# Substitutions in a minibinder against Clostridium flagellar assembly protein H

A lone tyrosine stood out among the aliphatic and polar side chains of the binding site on Clostridium flagellar assembly protein H, a surface formed mainly by helices and a short strand. The binder was a 94-residue design with three helices and a terminal strand. All structures and binding effects described here were computed, and none was measured in the laboratory.

Target sequence: MLSSYKVIKNHSVIEKGKKEINTEYVIEKNEEIEELEEKKAKSFMESYEALARAILENARRQRDEILVSAHSDAQRIEQEAYEKGYSEGEMSGREEGIAKANTYYEEVKDRTEKECEVLKKNAEKILYSAKQEYIKYMKEKQEDIKSLIISITESILKREIKDKDGITSMVLDAMETVEKSKTIIVRCNSVYIEDLKEKLEVWKNRSVFRGEVFVVPDDNLEEGNAEIQRENGKIVVSVTEAIKKVKEIIETS

Starting binder sequence: GLEAELRQKVQRLLNPDLEPFQERFARSVQRALDRAREGDRRGDRRARRRFREAVEEAQEEVVEAIEEELLRLLEEVEEAIIALLKELAITVGN

Predicted starting complex, target first:
Amino acid sequence: MLSSYKVIKNHSVIEKGKKEINTEYVIEKNEEIEELEEKKAKSFMESYEALARAILENARRQRDEILVSAHSDAQRIEQEAYEKGYSEGEMSGREEGIAKANTYYEEVKDRTEKECEVLKKNAEKILYSAKQEYIKYMKEKQEDIKSLIISITESILKREIKDKDGITSMVLDAMETVEKSKTIIVRCNSVYIEDLKEKLEVWKNRSVFRGEVFVVPDDNLEEGNAEIQRENGKIVVSVTEAIKKVKEIIETS
Amino acid sequence: GLEAELRQKVQRLLNPDLEPFQERFARSVQRALDRAREGDRRGDRRARRRFREAVEEAQEEVVEAIEEELLRLLEEVEEAIIALLKELAITVGN
Repeated sequence: MLSSYKVIKNHSVIEKGKKEINTEYVIEKNEEIEELEEKKAKSFMESYEALARAILENARRQRDEILVSAHSDAQRIEQEAYEKGYSEGEMSGREEGIAKANTYYEEVKDRTEKECEVLKKNAEKILYSAKQEYIKYMKEKQEDIKSLIISITESILKREIKDKDGITSMVLDAMETVEKSKTIIVRCNSVYIEDLKEKLEVWKNRSVFRGEVFVVPDDNLEEGNAEIQRENGKIVVSVTEAIKKVKEIIETS
Repeated sequence: GLEAELRQKVQRLLNPDLEPFQERFARSVQRALDRAREGDRRGDRRARRRFREAVEEAQEEVVEAIEEELLRLLEEVEEAIIALLKELAITVGN
């Protein structure tokens, strides 16, 4: 089942906001259409993540340059104040120069921290905007996504039910409700008759059923259908009707 | 009922709630900022690199968590389809 699904990630493109979204997981069906939609989703998310990262990196570089410059300036101010105080012969000048240097450093440090907070908020806004654009694209693509889910339903039908054992297994499941009956007639397409007879014989030997079971071909029944007829009614097994109902539910979701 | 569950799970897959992942990213960035401020106050020259690395890691973790959630929602839809098919295929009449 899940082997028909691919999860696609793409880190390949950073552009100025024009990229197709390629950051979401999309179930592959109708490979050309699914591949295009996967590229659009991943490219869109990757573009916004790259933009946020670039803004953070640029801001980080600018902050670091400011802090290094502030530290260098503080050291220079301290040294200049020391030299000036020494040449004038007073210890009070050195203490004042150290205080000024410390004040300057703390002011630059506080300003730089506030700028980092703004950049954090901007990065969060960019990621939030990318989420909103993804939701918008998903809303616009709802019918295409429903078509993909319907294709998964077809794949489930093909794998779980299309072979003889699929419909036969459903008939056996339905037989759990008839163990008290005296006579049971199972009607199915002639393609399943031999396999169904074998499996019903095993079922009869393993169950508490003590009546008679007859397996009758009925080529008016499609391959996905069977009927189990008993004294007080019949049980209809219809894969074709089940799949139609599931598809309708998905389409109207 | 199984029909209502399938409808609900399809709607969750079509409209996933990504807001918790944005909040997780914001918290991770705030923690990285707090650690960078502490390192910077102590003169740790690696503080800026650690902040950048932590933000990049937080971005990767959020993307991975989103991927995992979407796969989980898809598995729930598949399971709901199988359950509903099994229920609808058998009809008992009188």

1. Leu88Ala shortened a side chain in the binder's third helix that had rested against target Ala242 and Lys245. The substitution left predicted affinity essentially unchanged. Alanine reached the same partners in a shifted pose, suggesting that the bulk of leucine was dispensable here. The starting sequence remained the working design.

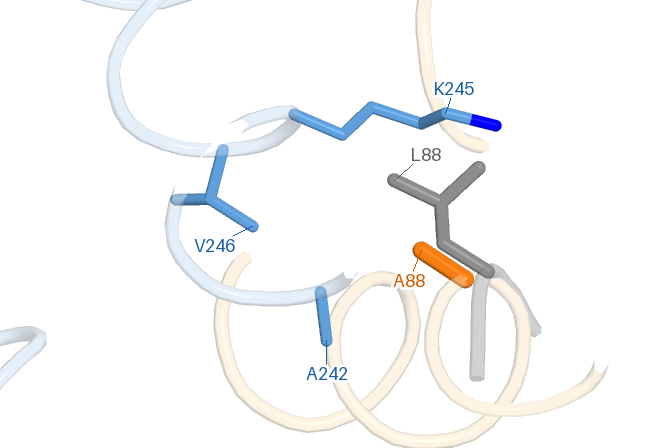
Leu88Ala, with the old side chain in gray, the new one in orange, and target Ala242, Lys245 and Val246 in blue. Dashes in these pictures mark polar contacts in a single prediction; some don't hold up in repeat predictions, and the text doesn't count them.

2. Leu70Lys placed a charge in the third helix, where leucine had only grazed target Tyr134. The predicted outcome was no real change in binding. Lysine found no lasting partner and, although the pose moved, there had probably been little contact to lose at this position. The variant was set aside.

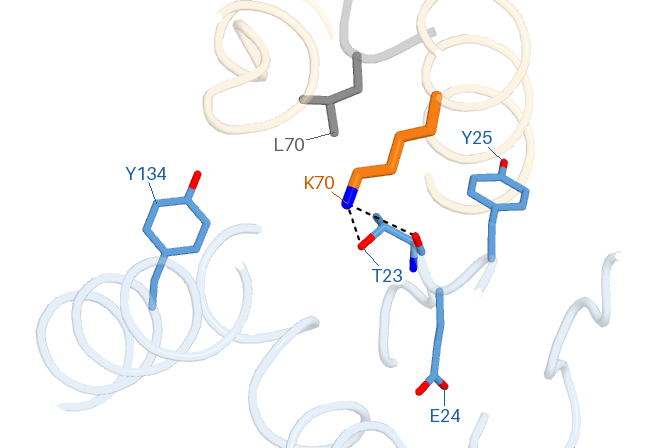
Leu70Lys, with target Thr23, Glu24, Tyr25 and Tyr134.

3. Asp40Ile replaced a second-helix carboxylate that had lain just within reach of target Tyr105 and Lys109. On evaluation, it was predicted to help binding. The pose shifted, and isoleucine settled against target Thr112 and Cys116, a patch that probably suited a nonpolar side chain better than a charge. Elsewhere, binder Gln22 gained a hydrogen bond to target Lys131, while binder Phe51 left target Cys116. This variant became the working design.

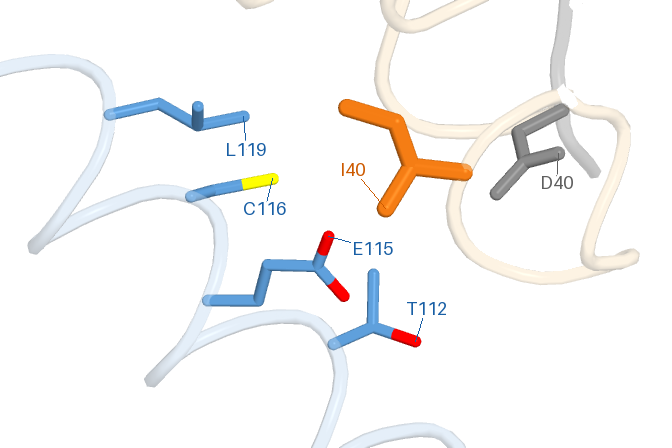
Asp40Ile, with target Thr112, Glu115, Cys116 and Leu119.

4. Ala89Val enlarged the residue ending the third helix, whose backbone had been hydrogen-bonded to that of target Ser238. Modelled affinity stayed about the same. Valine kept the bond and reached target Met170, but binder Ile81 and Leu85 lost contact with target Ile156 and Ile243, respectively, possibly offsetting the addition. Alanine was retained.

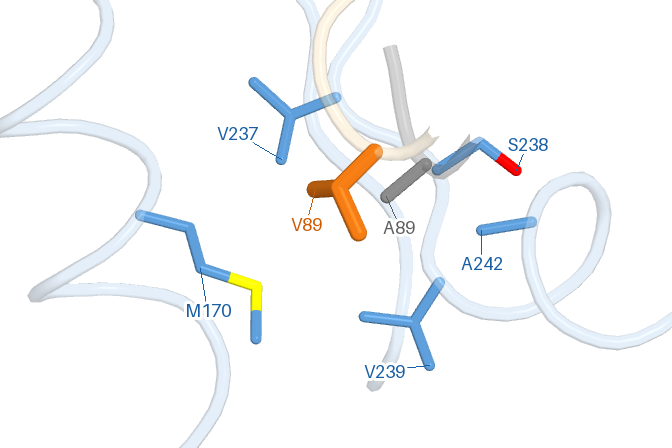
Ala89Val, with target Met170, Val237, Ser238, Val239 and Ala242.

5. Glu19Ser removed a second-helix charge that had formed a salt bridge with target Lys131. The result was no appreciable change in predicted binding. Serine hydrogen-bonded to the same lysine, so one polar interaction may have stood in for the other. The substitution was not carried forward.

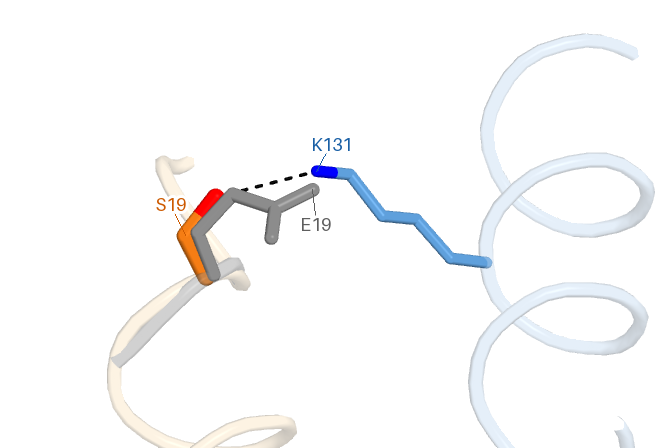
Glu19Ser, with target Lys131.

6. Glu38Arg reversed the charge at a second-helix position that had made no persistent contact with the target. It neither helped nor hurt computed binding. Arginine also stayed clear of the target, which probably explained the indifference to charge, and the working design kept glutamate.

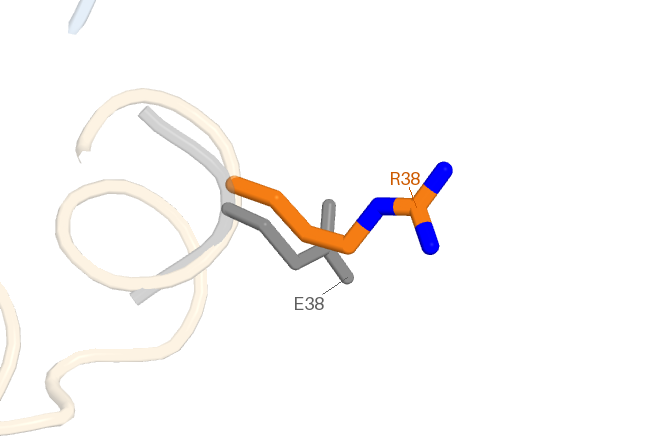
Glu38Arg, with no target residue near enough to be drawn.

7. Glu76Pro put proline into the third helix, in place of a residue that had not engaged the target. Predicted affinity held roughly level. Proline likewise had no partner, although the pose moved and binder Gln22 parted from target Leu127. Proline usually strains a helix, and the contacts did not explain its tolerance here. It was not adopted.

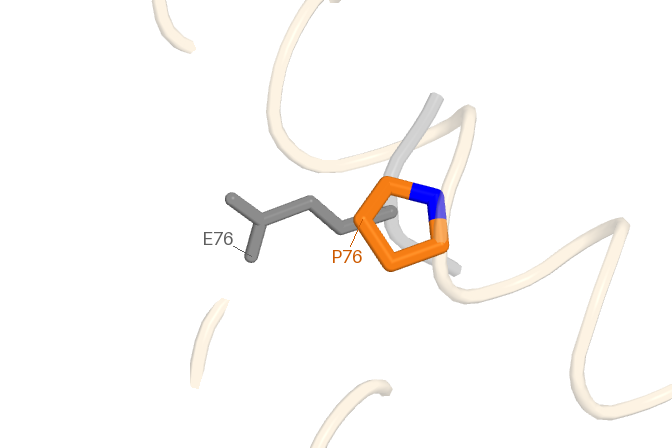
Glu76Pro, with no target residue within drawing distance.

8. Ile81Met introduced a longer, more flexible side chain where the third helix had met target Thr153, Ile156 and Val246. The computed outcome was no real change in binding. In a shifted pose, methionine gave up target Ile156, kept the other partners and reached target Ile149 and Ile250. The exchange of hydrophobic contacts appeared even, and isoleucine stayed.

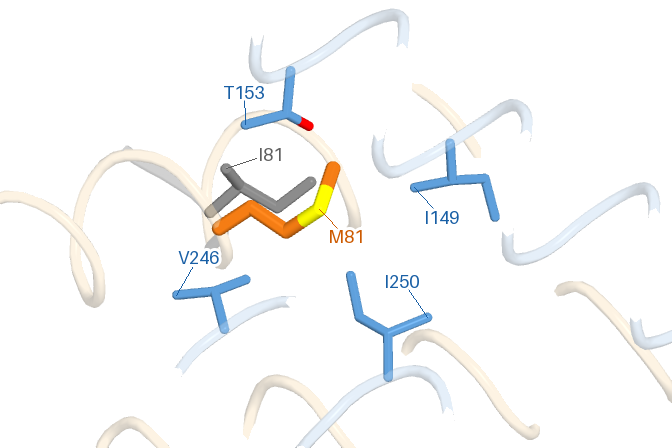
Ile81Met, with target Ile149, Thr153, Val246 and Ile250.

9. Phe51Trp enlarged a third-helix aromatic residue that had leaned on target Leu119. Evaluation predicted neither benefit nor harm to binding. Tryptophan touched the same leucine, so the larger ring apparently found nothing further to grip, and binder Arg37 lost its salt bridge to target Glu113. The working design was unchanged.

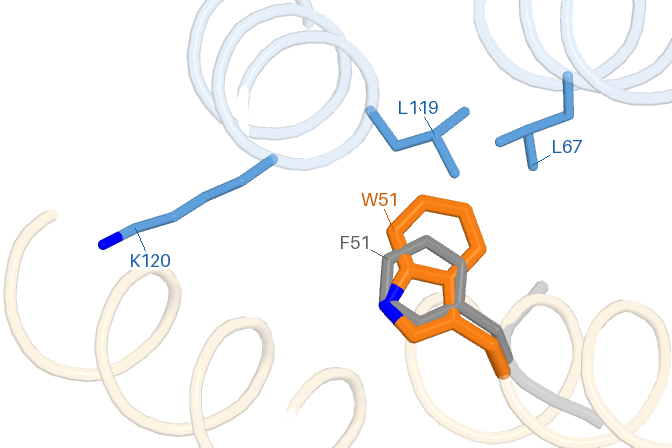
Phe51Trp, with target Leu67, Leu119 and Lys120.

10. Ile81Leu, Leu88Phe and Ile90Leu were made together. In the binder's third helix, Ile81 had contacted target Thr153, Ile156 and Val246, and Leu88 target Ala242 and Lys245; in its strand, Ile90 had contacted target Ala174. The combination lowered predicted affinity. The pose shifted, leaving binder Leu81 only skimming its hydrophobic surroundings. Binder Phe88 added target Val246 and Ile249 to the existing partners, and binder Leu90 moved to target Ile235. Looser packing at position 81 was a plausible cause, but no substitution could be blamed individually, and none was kept.

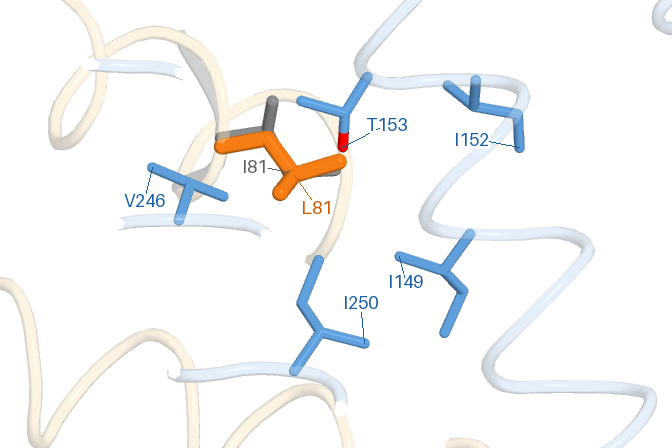
Ile81Leu, with target Ile149, Ile152, Thr153, Val246 and Ile250.

11. Leu13Ala trimmed a first-helix side chain that had lain against target Ile149. The outcome was a predicted gain in binding. Alanine merely brushed target Ile145 and Ile149, but the binder repositioned: its Leu14 met target Lys146, its Asn15 hydrogen-bonded to target Gln142, and its Pro16 reached target Met138. Losses included the salt bridge between binder Glu19 and target Lys131. The smaller residue may have let its neighbours seat more closely. This variant became the working design.

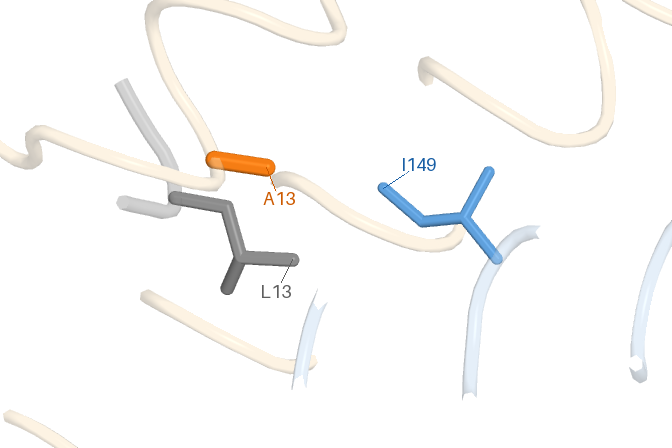
Leu13Ala, with target Ile149.

12. Arg45Pro altered the loop between the second and third helices, where arginine had lacked a stable target partner. It was computed to be neither helpful nor harmful to binding. Proline also remained off the interface, and the loop presumably accommodated its restricted backbone, although binder Arg48 lost contact with target Glu115. The variant was set aside.

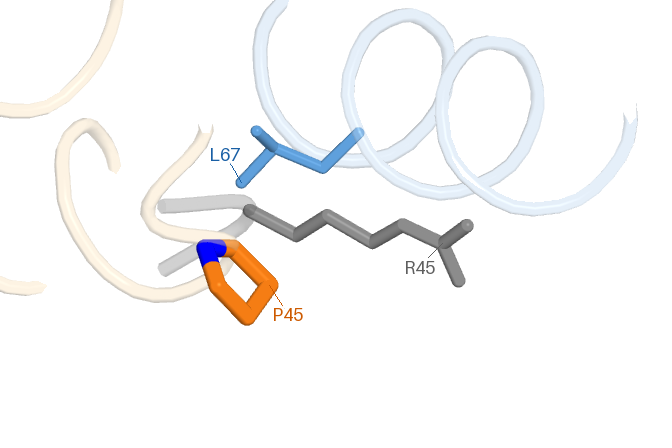
Arg45Pro, with target Leu67.

13. Leu18Pro, Arg37Val and Gly93Val were made together. In the binder's second helix, Leu18 had touched target Tyr134 and Met138, and Arg37 target Cys116; in its strand, Gly93 had shared a backbone hydrogen bond with target Lys234. The combination raised predicted affinity. Binder Pro18 stayed on target Tyr134 and binder Val37 on target Cys116, while binder Val93 kept the bond and added packing against target Lys234. The backbone of binder Pro16 gained a hydrogen bond to target Tyr134, although binder Val92 left target Ile235. Proline suits the start of a helix and valine suits a strand, so either may have contributed, but the effects were not separated. All three entered the working design.

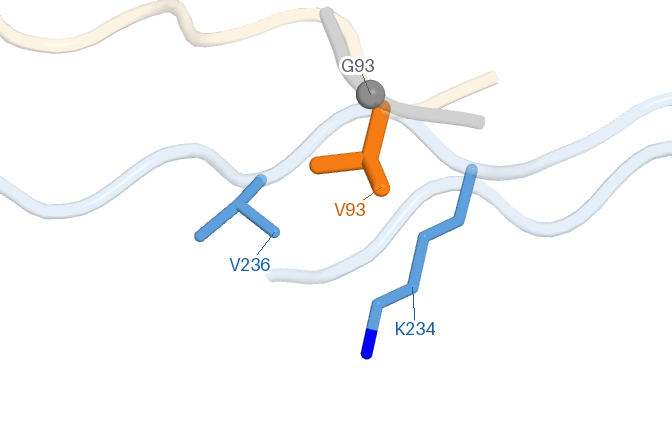
Gly93Val, with target Lys234 and Val236.

14. Leu70Tyr introduced a ring at a third-helix position that by then lightly touched target Met138 and Ile145. The predicted outcome was no real change in binding. Tyrosine lay against target Lys141 and Ile145, and binder Pro18 and Phe21 reached target Met138, but binder Pro16 and Pro18 lost their interactions with target Tyr134. Gains and losses may have cancelled, and leucine was retained.

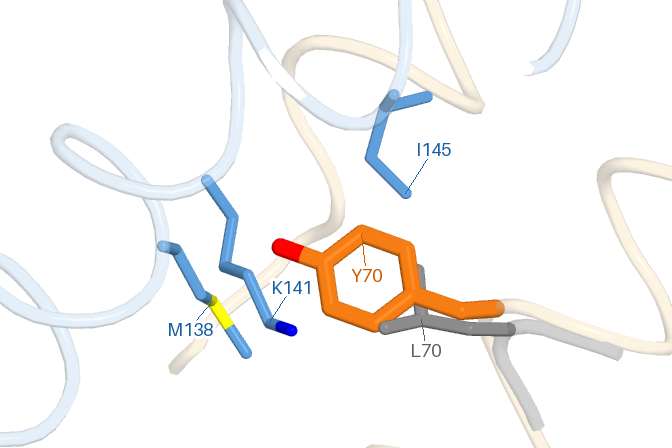
Leu70Tyr, with target Met138, Lys141 and Ile145.

The best design overall was variant 13, which carried Leu13Ala, Leu18Pro, Arg37Val, Asp40Ile and Gly93Val. It was predicted to bind far better than the starting design, and its interface was modelled with confidence.

Final binder sequence: GLEAELRQKVQRALNPDPEPFQERFARSVQRALDRAVEGIRRGDRRARRRFREAVEEAQEEVVEAIEEELLRLLEEVEEAIIALLKELAITVVN

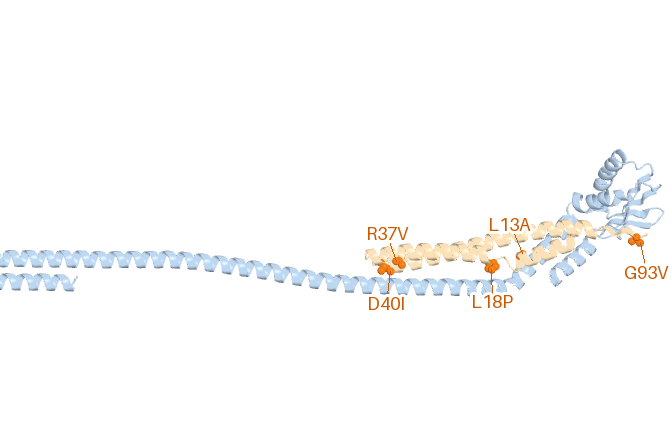
The whole final complex, with the target in pale blue, the binder in pale orange, and side chains differing from the start as orange spheres.

Overall, the predictions favored extended nonpolar packing along the target's helices. Binder Phe25, Val29, Leu33 and Phe51 covered the target from Leu119 to Ala130, and isoleucine was preferred to aspartate at binder position 40, where it joined Val37 on target Cys116. Binder Pro16, Pro18, Phe21 and Ile66 surrounded target Tyr134, and a small residue was preferred at binder position 13, beside the well-packed Leu14. Large aliphatic side chains at binder positions 74, 81, 84 and 85 occupied the hydrophobic surface around target Ile149, Ile156, Ile243 and Val246, with methionine also tolerated at 81. The backbone of binder residues 89, 91 and 93 paired with the target strand, where valine at 93 added side-chain contact.

The predictions argued against combining Leu81, Phe88 and Leu90 in the binder, and offered no reward for larger rings at positions 51 and 70 or for the substitutions away from the interface. They favored side chains sized to fit the target's nonpolar surface over added bulk alone.